Sequence edits in a minibinder against a nucleotidyltransferase

The target is a nucleotidyltransferase with this sequence: MEKRILEHLAALEKEKNIEILFAVESGSRAWGFASPDSDYDIRFVYKHSKDWYLNLWETKDTIEFMTEDDLDGSGWDIRKALRLLAKSNASFTGWLFSPVIYRANTAFLEELKILASENFNPIAGFHHFHAMNKGFEETLGTDKMTLKSFFYTIRTALCANWIAKKHTIPPVYFRELYELIDTSFHAKIDAVIQLKSERIEKSSDPVSDELIRLVRDVINENNELKNSLPSGKANQEAFNTFFLKYLDL

The minibinder starts from this sequence: RRKKTKFEERVDIIASMVESGEPNEKIRAYAKITIGGGKSNELIAKYLEKIDPEIAESFRRILSR

Folding the sequences together gives this model.
Amino acid sequence: MEKRILEHLAALEKEKNIEILFAVESGSRAWGFASPDSDYDIRFVYKHSKDWYLNLWETKDTIEFMTEDDLDGSGWDIRKALRLLAKSNASFTGWLFSPVIYRANTAFLEELKILASENFNPIAGFHHFHAMNKGFEETLGTDKMTLKSFFYTIRTALCANWIAKKHTIPPVYFRELYELIDTSFHAKIDAVIQLKSERIEKSSDPVSDELIRLVRDVINENNELKNSLPSGKANQEAFNTFFLKYLDL
Amino acid sequence: RRKKTKFEERVDIIASMVESGEPNEKIRAYAKITIGGGKSNELIAKYLEKIDPEIAESFRRILSR
């Protein structure tokens, strides 16, 4: 699959006359709790030549593909990506800090990680995960809960909790969030991840009431902390300087 | 200012997820918990068009799989 992804991205560069700056996996494969049939959610950042950015008229700043052999991807032009990052777009940090990298301009990616970390707005980041978590929470512990909905619920709760406590961009790899959780739960959650990775039938619900209570306790703590978050403001000059550098201006 | 319905709040979250480039599987799962009581993905898309037509287009593509 990785080779197929790289071949498609190389063909896309030729077709669109772009340079792909990095391409990553985004989703359960990057988070570390994929099932065998989990999607490949390809996310990438690209740039055009300088002349493209001098166009009199606005042009499309996204590229999307869905191939017949199930390659599914979305890419953002560097200007779009930087504007969203300056607003602390929490899902773009999920691309940026993904542990599953298909290809990258290493200097670009490392400098962008520094820019993102120095300009993070904890209020915006927390709101993103907390709002999503509220939606997924409604299935938690009910007969409508699935392993997928459980992991979306616990992950969004822990990402919000990380921001509320540390005021930094949360890790993308799910097990790195375990430092927020009492050690007694780590092996229990790992066992559920293992079962999800196998997709083995058996009807019993592998998510104990104890784990559901853990997630509810995290959510309750997030509700208590939501009004005590520091604000952050992006340094627009830093973003513009970064942009001009990578356009060779 | 009028208080938003739960549907409207969830559609705002879907818009944010699409704009943020969340994984397509996650967006589909969130859309699934949003529809019900006579609501549909078409109604979500129609509401998204009022927010941003590009977001609505992306949402339709995500659901086409």

All structures and binding effects described here are predicted by computation, and none is measured.

Each mutant is compared with the parent sequence, meaning the best design so far. The first combines R10L, E22F and R61D. In the binder, R10 on helix 1 and R61 on helix 4 form salt bridges with target E138 and E64 respectively, while loop residue E22 hydrogen-bonds to target S91 and H128. Where these edits are made, the binder's predicted affinity slips. The mutant cannot be placed reliably on the target. Removing several polar contacts is a plausible cause, though no single edit can be blamed, and the parent sequence stays.

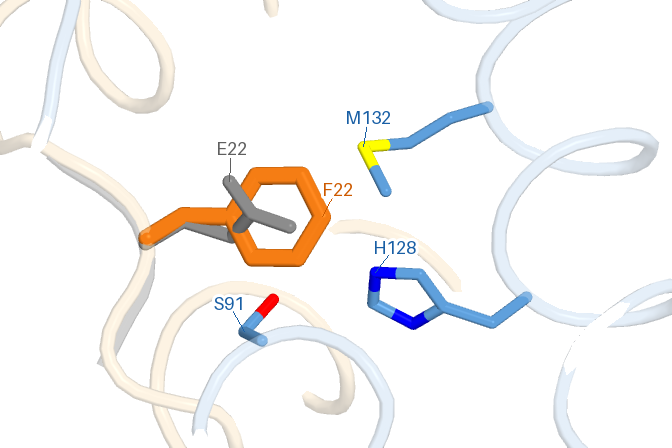
E22F, laid onto the parent sequence's pose, with the old side chain gray, the new one orange, and target S91, H128 and M132 blue. The close-ups each come from a single predicted structure, whose polar contacts are dashed; only those that persist from model to model count as bonds in the text.

E22M changes only the loop glutamate, which touches target M132 as well as bonding to S91 and H128. The result is likely a binder on par with the parent sequence, and the edit is not kept. Its contacts are uncertain, but the tie suggests that a negative charge is not essential here.

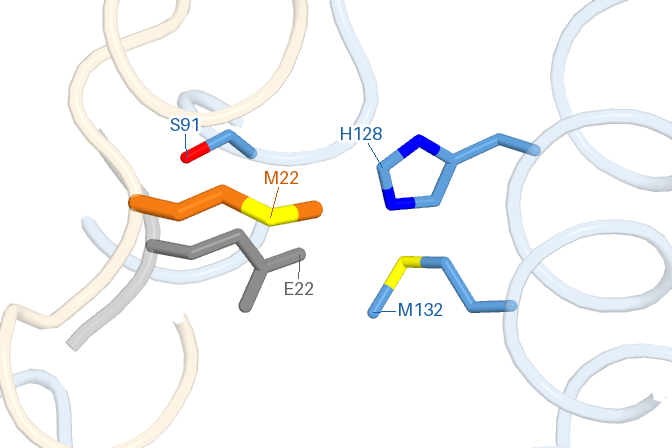
E22M beside target S91, H128 and M132.

R65K replaces the binder's C-terminal arginine, which pairs with target D39 and D72 and rests on M66. In the prediction, this edit appears to be neutral, and it is set aside. The lysine touches target M66 and D70 without either salt bridge, so those bridges probably add little from the end of the chain.

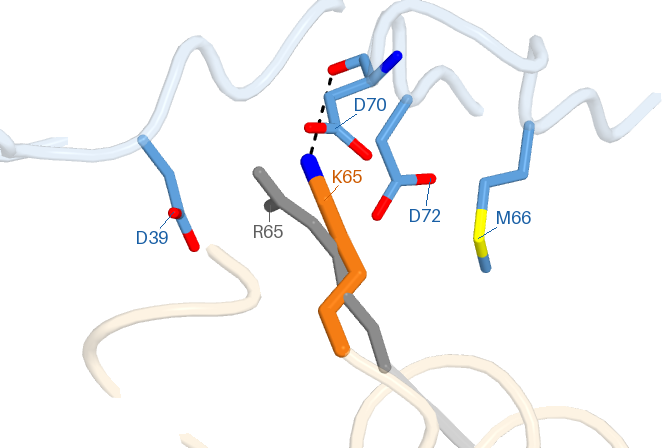
R65K near target D39, M66, D70 and D72.

N24R sits at the start of binder helix 2, where the asparagine hydrogen-bonds to target R43 and D72 and makes a backbone hydrogen bond with D41. With N24R, the modelled binder appears to bind the target far more tightly, and this mutant becomes the parent sequence. The arginine forms salt bridges with target D39 and D72 and lies against M66, while binder R65 gains a bridge to target D70. Matching this acidic patch seems to outweigh the contacts lost at binder G21 and E22.

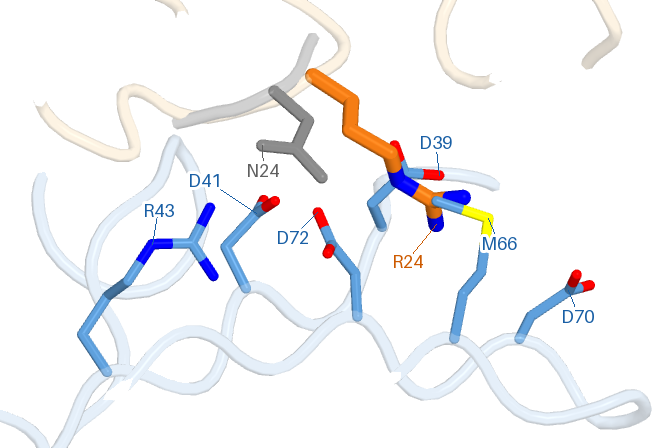
N24R among target D39, D41, R43, M66 and D72.

R24E reverses the charge of the arginine that now bridges target D39 and D72. The call for this edit is that predicted binding is sharply down, so R24 stays. No dependable bound structure emerges, but a glutamate would probably be repelled by those aspartates.

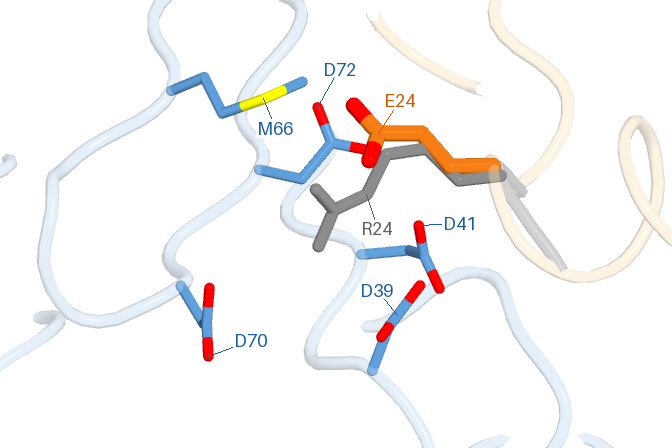
R24E, laid onto the parent sequence's pose, near target D39, D41, D70 and D72.

E25K, R28N and I33T all fall on binder helix 2. E25 lies near the like charge of target D39, R28 forms a salt bridge with that aspartate, and I33 rests on target G135, F136 and T139. This form of the binder is predicted to grip the target far less tightly and is dropped. Its placement is unresolved. Losing a salt bridge and a hydrophobic contact could explain the result, but the edits cannot be separated.

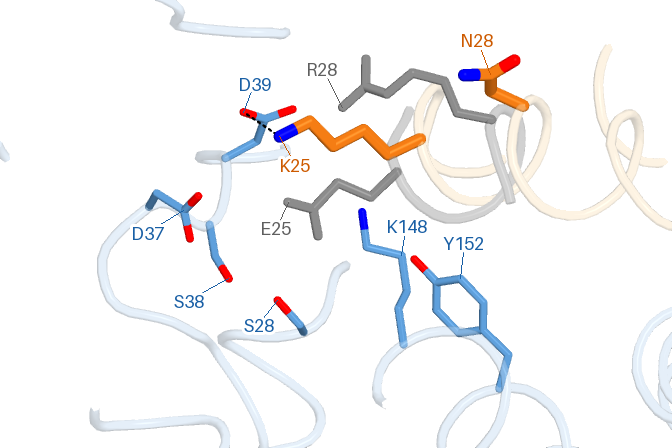
E25K and R28N near target S28, D39, K148 and Y152.

R10H alters the helix 1 arginine that pairs with target E138. Where this edit is made, the binder's computed affinity climbs, and H10 enters the parent sequence. The histidine hydrogen-bonds to target E138, and binder R65 gains a salt bridge with target D39. A compact polar side chain may fit better here, although trading a salt bridge for a hydrogen bond does not itself explain the gain.

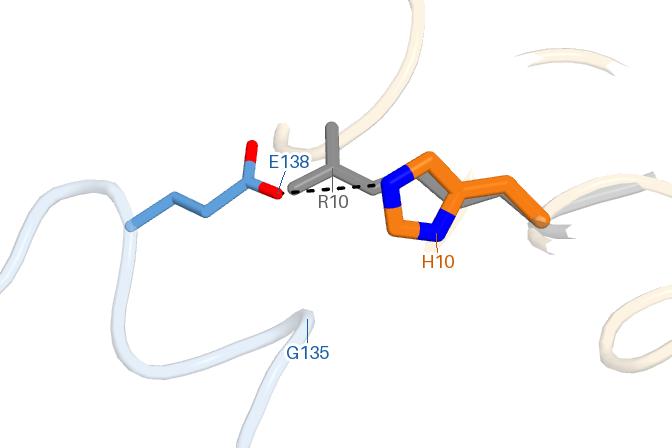
R10H beside target G135 and E138.

M17E puts an acid on helix 1, where the binder's methionine lies against target M132. This is likely a much poorer binder than the parent sequence, so M17 remains. The prediction settles on no clear complex. Pressing a carboxylate against a nonpolar side chain probably strips it of water without offering a partner in return.

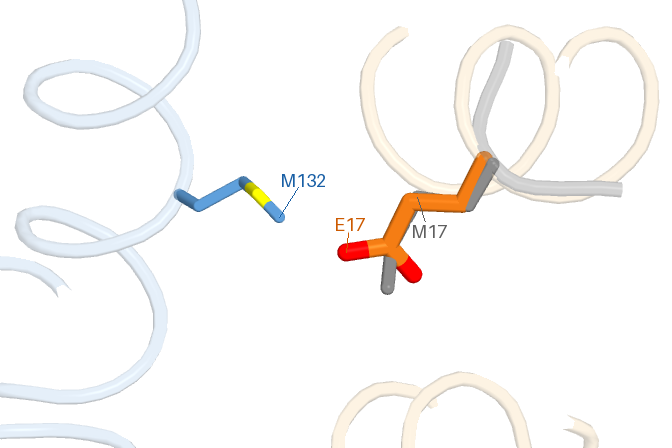
M17E beside target M132.

I13Y enlarges a helix 1 residue that touches target A131 and M132. In the model, the edit appears to compromise binding, and it is not retained. The tyrosine still meets target A131 but loses M132, and binder I33 loses target T139. The ring may be too bulky for the helix to sit closely.

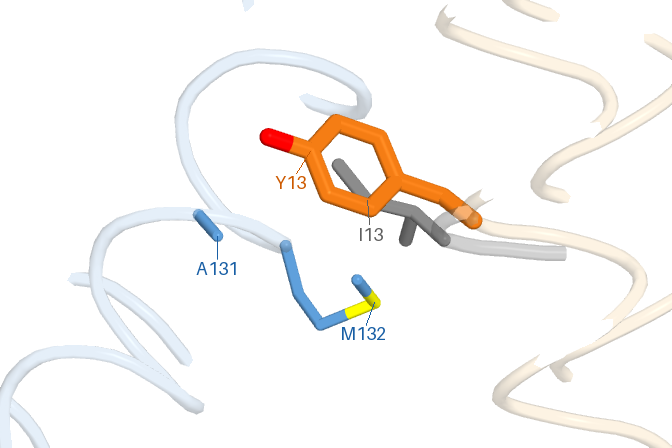
I13Y beside target A131 and M132.

R24V removes an arginine that, in the current parent sequence, forms a salt bridge with target D72. With R24V, the binder is predicted to bind about as tightly, and R24 is retained. The valine makes only a backbone hydrogen bond with target D41. Positive charge therefore seems dispensable here, and salt bridges alone cannot account for the earlier gain from N24R.

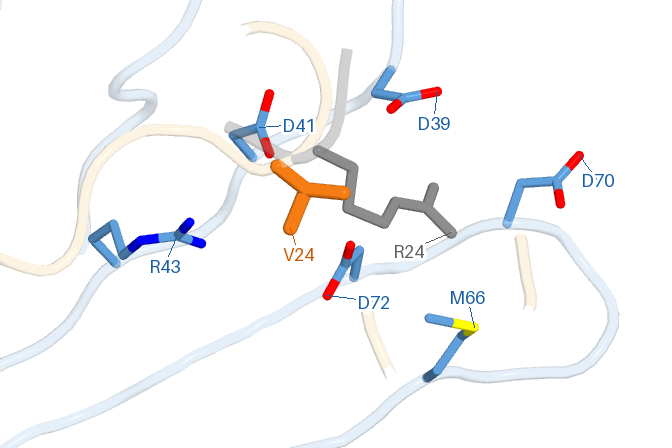
R24V among target D39, D41, R43 and D72.

I33R introduces a charge on helix 2, where the isoleucine contacts target F136 and T139. The call here is that computed binding is far down, and the edit is discarded. The arginine only grazes target T139, K144 and T146. Giving up the hydrophobic contact with target F136 is the likely cost, and a new salt bridge from binder E25 to target K148 does not appear to repay it.

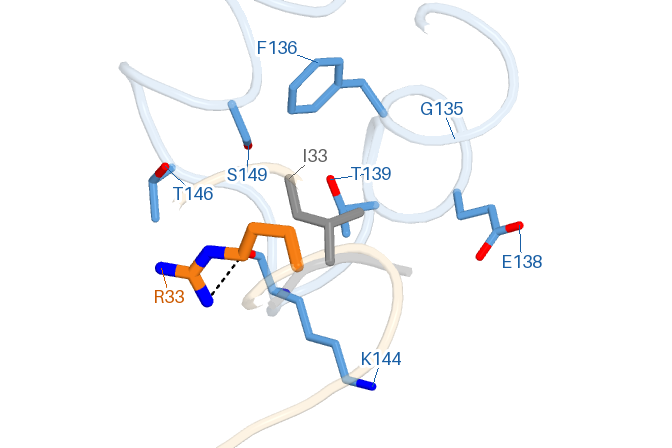
I33R near target F136, T139, K144 and T146.

P23W replaces the loop proline that nestles against target S26, G27 and W31. The P23W form of the binder is expected to grip the target much less tightly, so the proline stays. No trustworthy arrangement is found for this mutant. Tryptophan is probably too large for the space, and the loop also loses the backbone restraint that proline supplies.

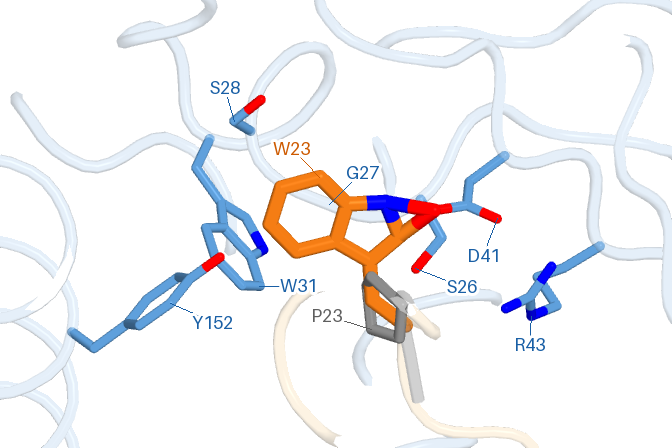
P23W beside target S26, G27 and W31.

I13V trims one carbon from the helix 1 isoleucine that contacts target A131 and M132. Where this edit is made, predicted affinity climbs, and V13 joins the parent sequence. Valine keeps both contacts, while binder S20 gains a hydrogen bond to target N89 and binder E25 a salt bridge to target K148. Taken with I13Y, this suggests that a small hydrophobic residue lets the binder seat better.

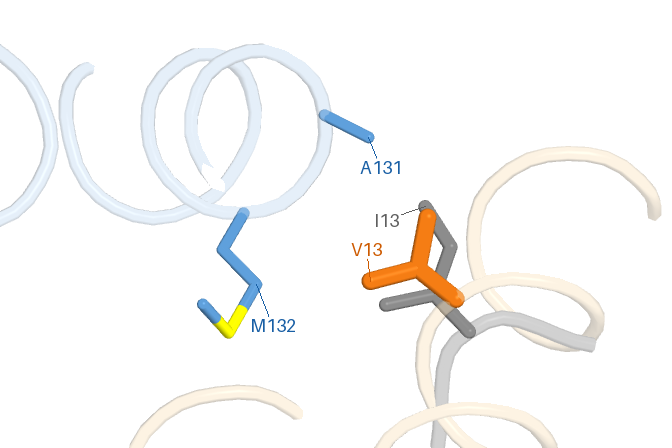
I13V beside target A131 and M132.

M17H, R24L and R65L come together. Binder M17 touches target M132, binder R24 pairs with target D72, and both arginines lean on target M66. The combination is likely a far poorer binder than the parent sequence and is not carried forward. Its bound geometry is uncertain. A polar residue at position 17 is a reasonable suspect given M17E, but this mutant does not isolate it.

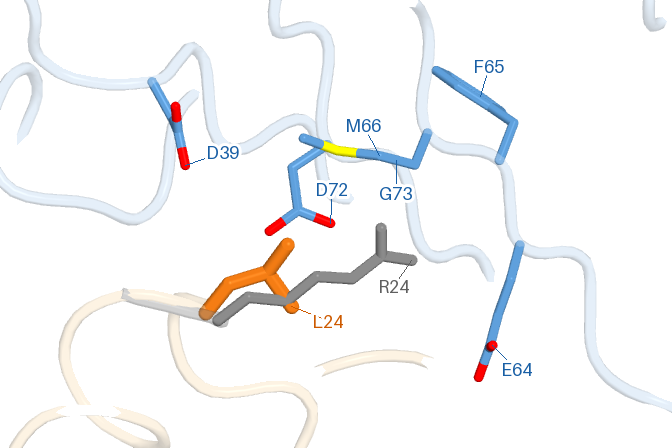
R24L, laid onto the parent sequence's pose, near target D39, M66 and D72.

Y30H changes the helix 2 tyrosine that covers target M132, G135 and F136. In the prediction, the edit appears to compromise binding severely, and Y30 is kept. Histidine still touches target G135 and F136 but no longer reaches M132, and the binder's hydrogen bonds to target N89 and H128 are lost. The smaller, more polar ring probably covers this hydrophobic surface less well.

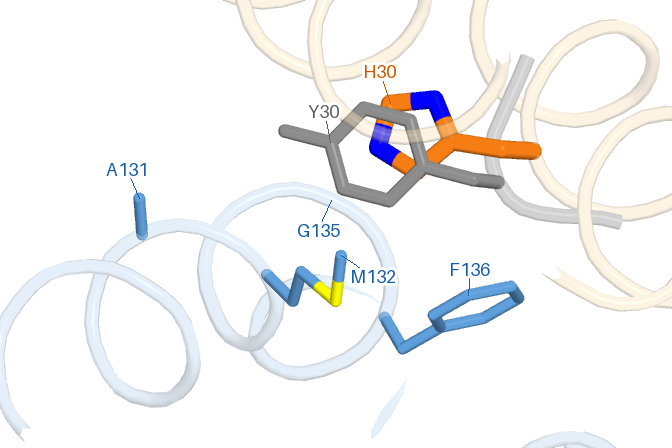
Y30H against target M132, G135 and F136.

Another mutant combines R1M, R24N and K26E. Binder R1 has no lasting contact with the target, and R24 pairs with target D72. On helix 2, K26 lies against target F136 and Y152, close to the like charge of R155. With these edits, the modelled binder appears to bind more tightly, and all three enter the parent sequence. E26 forms a salt bridge with target R155 and touches W31, F136 and Y152, while N24 again hydrogen-bonds to target D41, R43 and D72. Turning repulsion into attraction at position 26 is an appealing explanation, especially as asparagine earlier ranked well below arginine at position 24, but K26E is never tested alone.

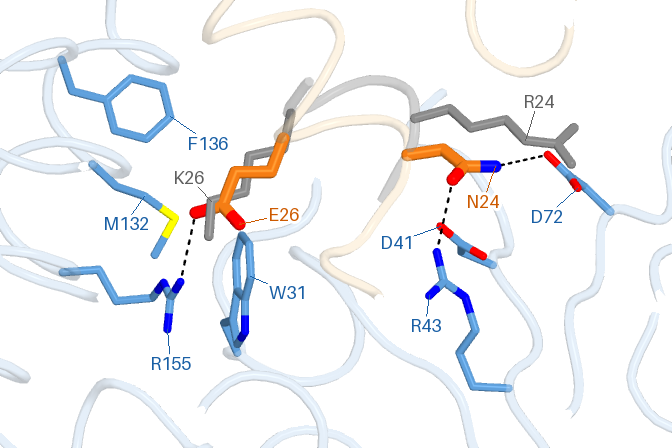
R24N and K26E among target W31, D41, R43, D72, F136 and R155.

E22L, E25K and R28P span the loop and helix 2. Binder E22 hydrogen-bonds to target S91 and H128, binder E25 does so to target S28 and Y152, and binder R28 pairs with target D39. The call for this mutant is that predicted binding is down, and the parent sequence stands. L22 still touches its partners but loses the side-chain hydrogen bonds, K25 takes over the bridge to target D39, and P28 makes no steady contact. The lost bonds, or strain from proline in a helix, may outweigh the better charge match at position 25.

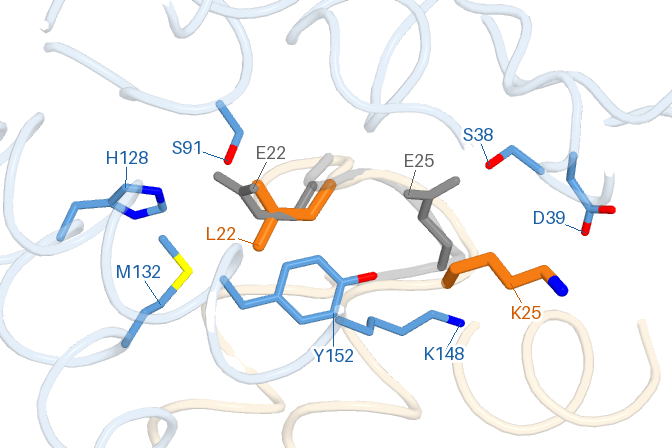
E22L and E25K near target D39, S91, H128 and Y152.

The best design overall carries R1M, R10H, I13V and K26E, with position 24 back at asparagine. It is predicted to bind far better than the start, and its interface is modelled with confidence. Its sequence is: MRKKTKFEEHVDVIASMVESGEPNEEIRAYAKITIGGGKSNELIAKYLEKIDPEIAESFRRILSR

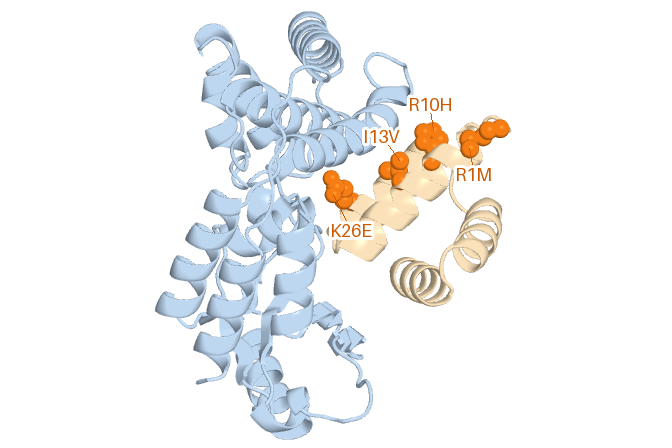
The whole final complex, with the target pale blue, the binder pale orange, and side chains that differ from the start as orange spheres.

The predictions favor a binder that covers the target's nonpolar surface at A131, M132, G135 and F136. That calls for a small hydrophobic residue at binder position 13, methionine at 17, a large aromatic ring at 30 and an aliphatic side chain at 33, with a compact proline at 23 against target W31. Around this core, they favor histidine at 10 facing target E138. The best design also pairs binder E26 with target R155 and binder R28 with target D39, though neither pairing is tested alone. Position 24 does as well with valine as with arginine, and asparagine serves alongside E26. Position 22 tolerates methionine, and position 65 tolerates lysine. The predictions argue against charge at 17 or 33, bulky rings at 13 or 23, a smaller polar ring at 30, and an acid at 24 facing the target's aspartates.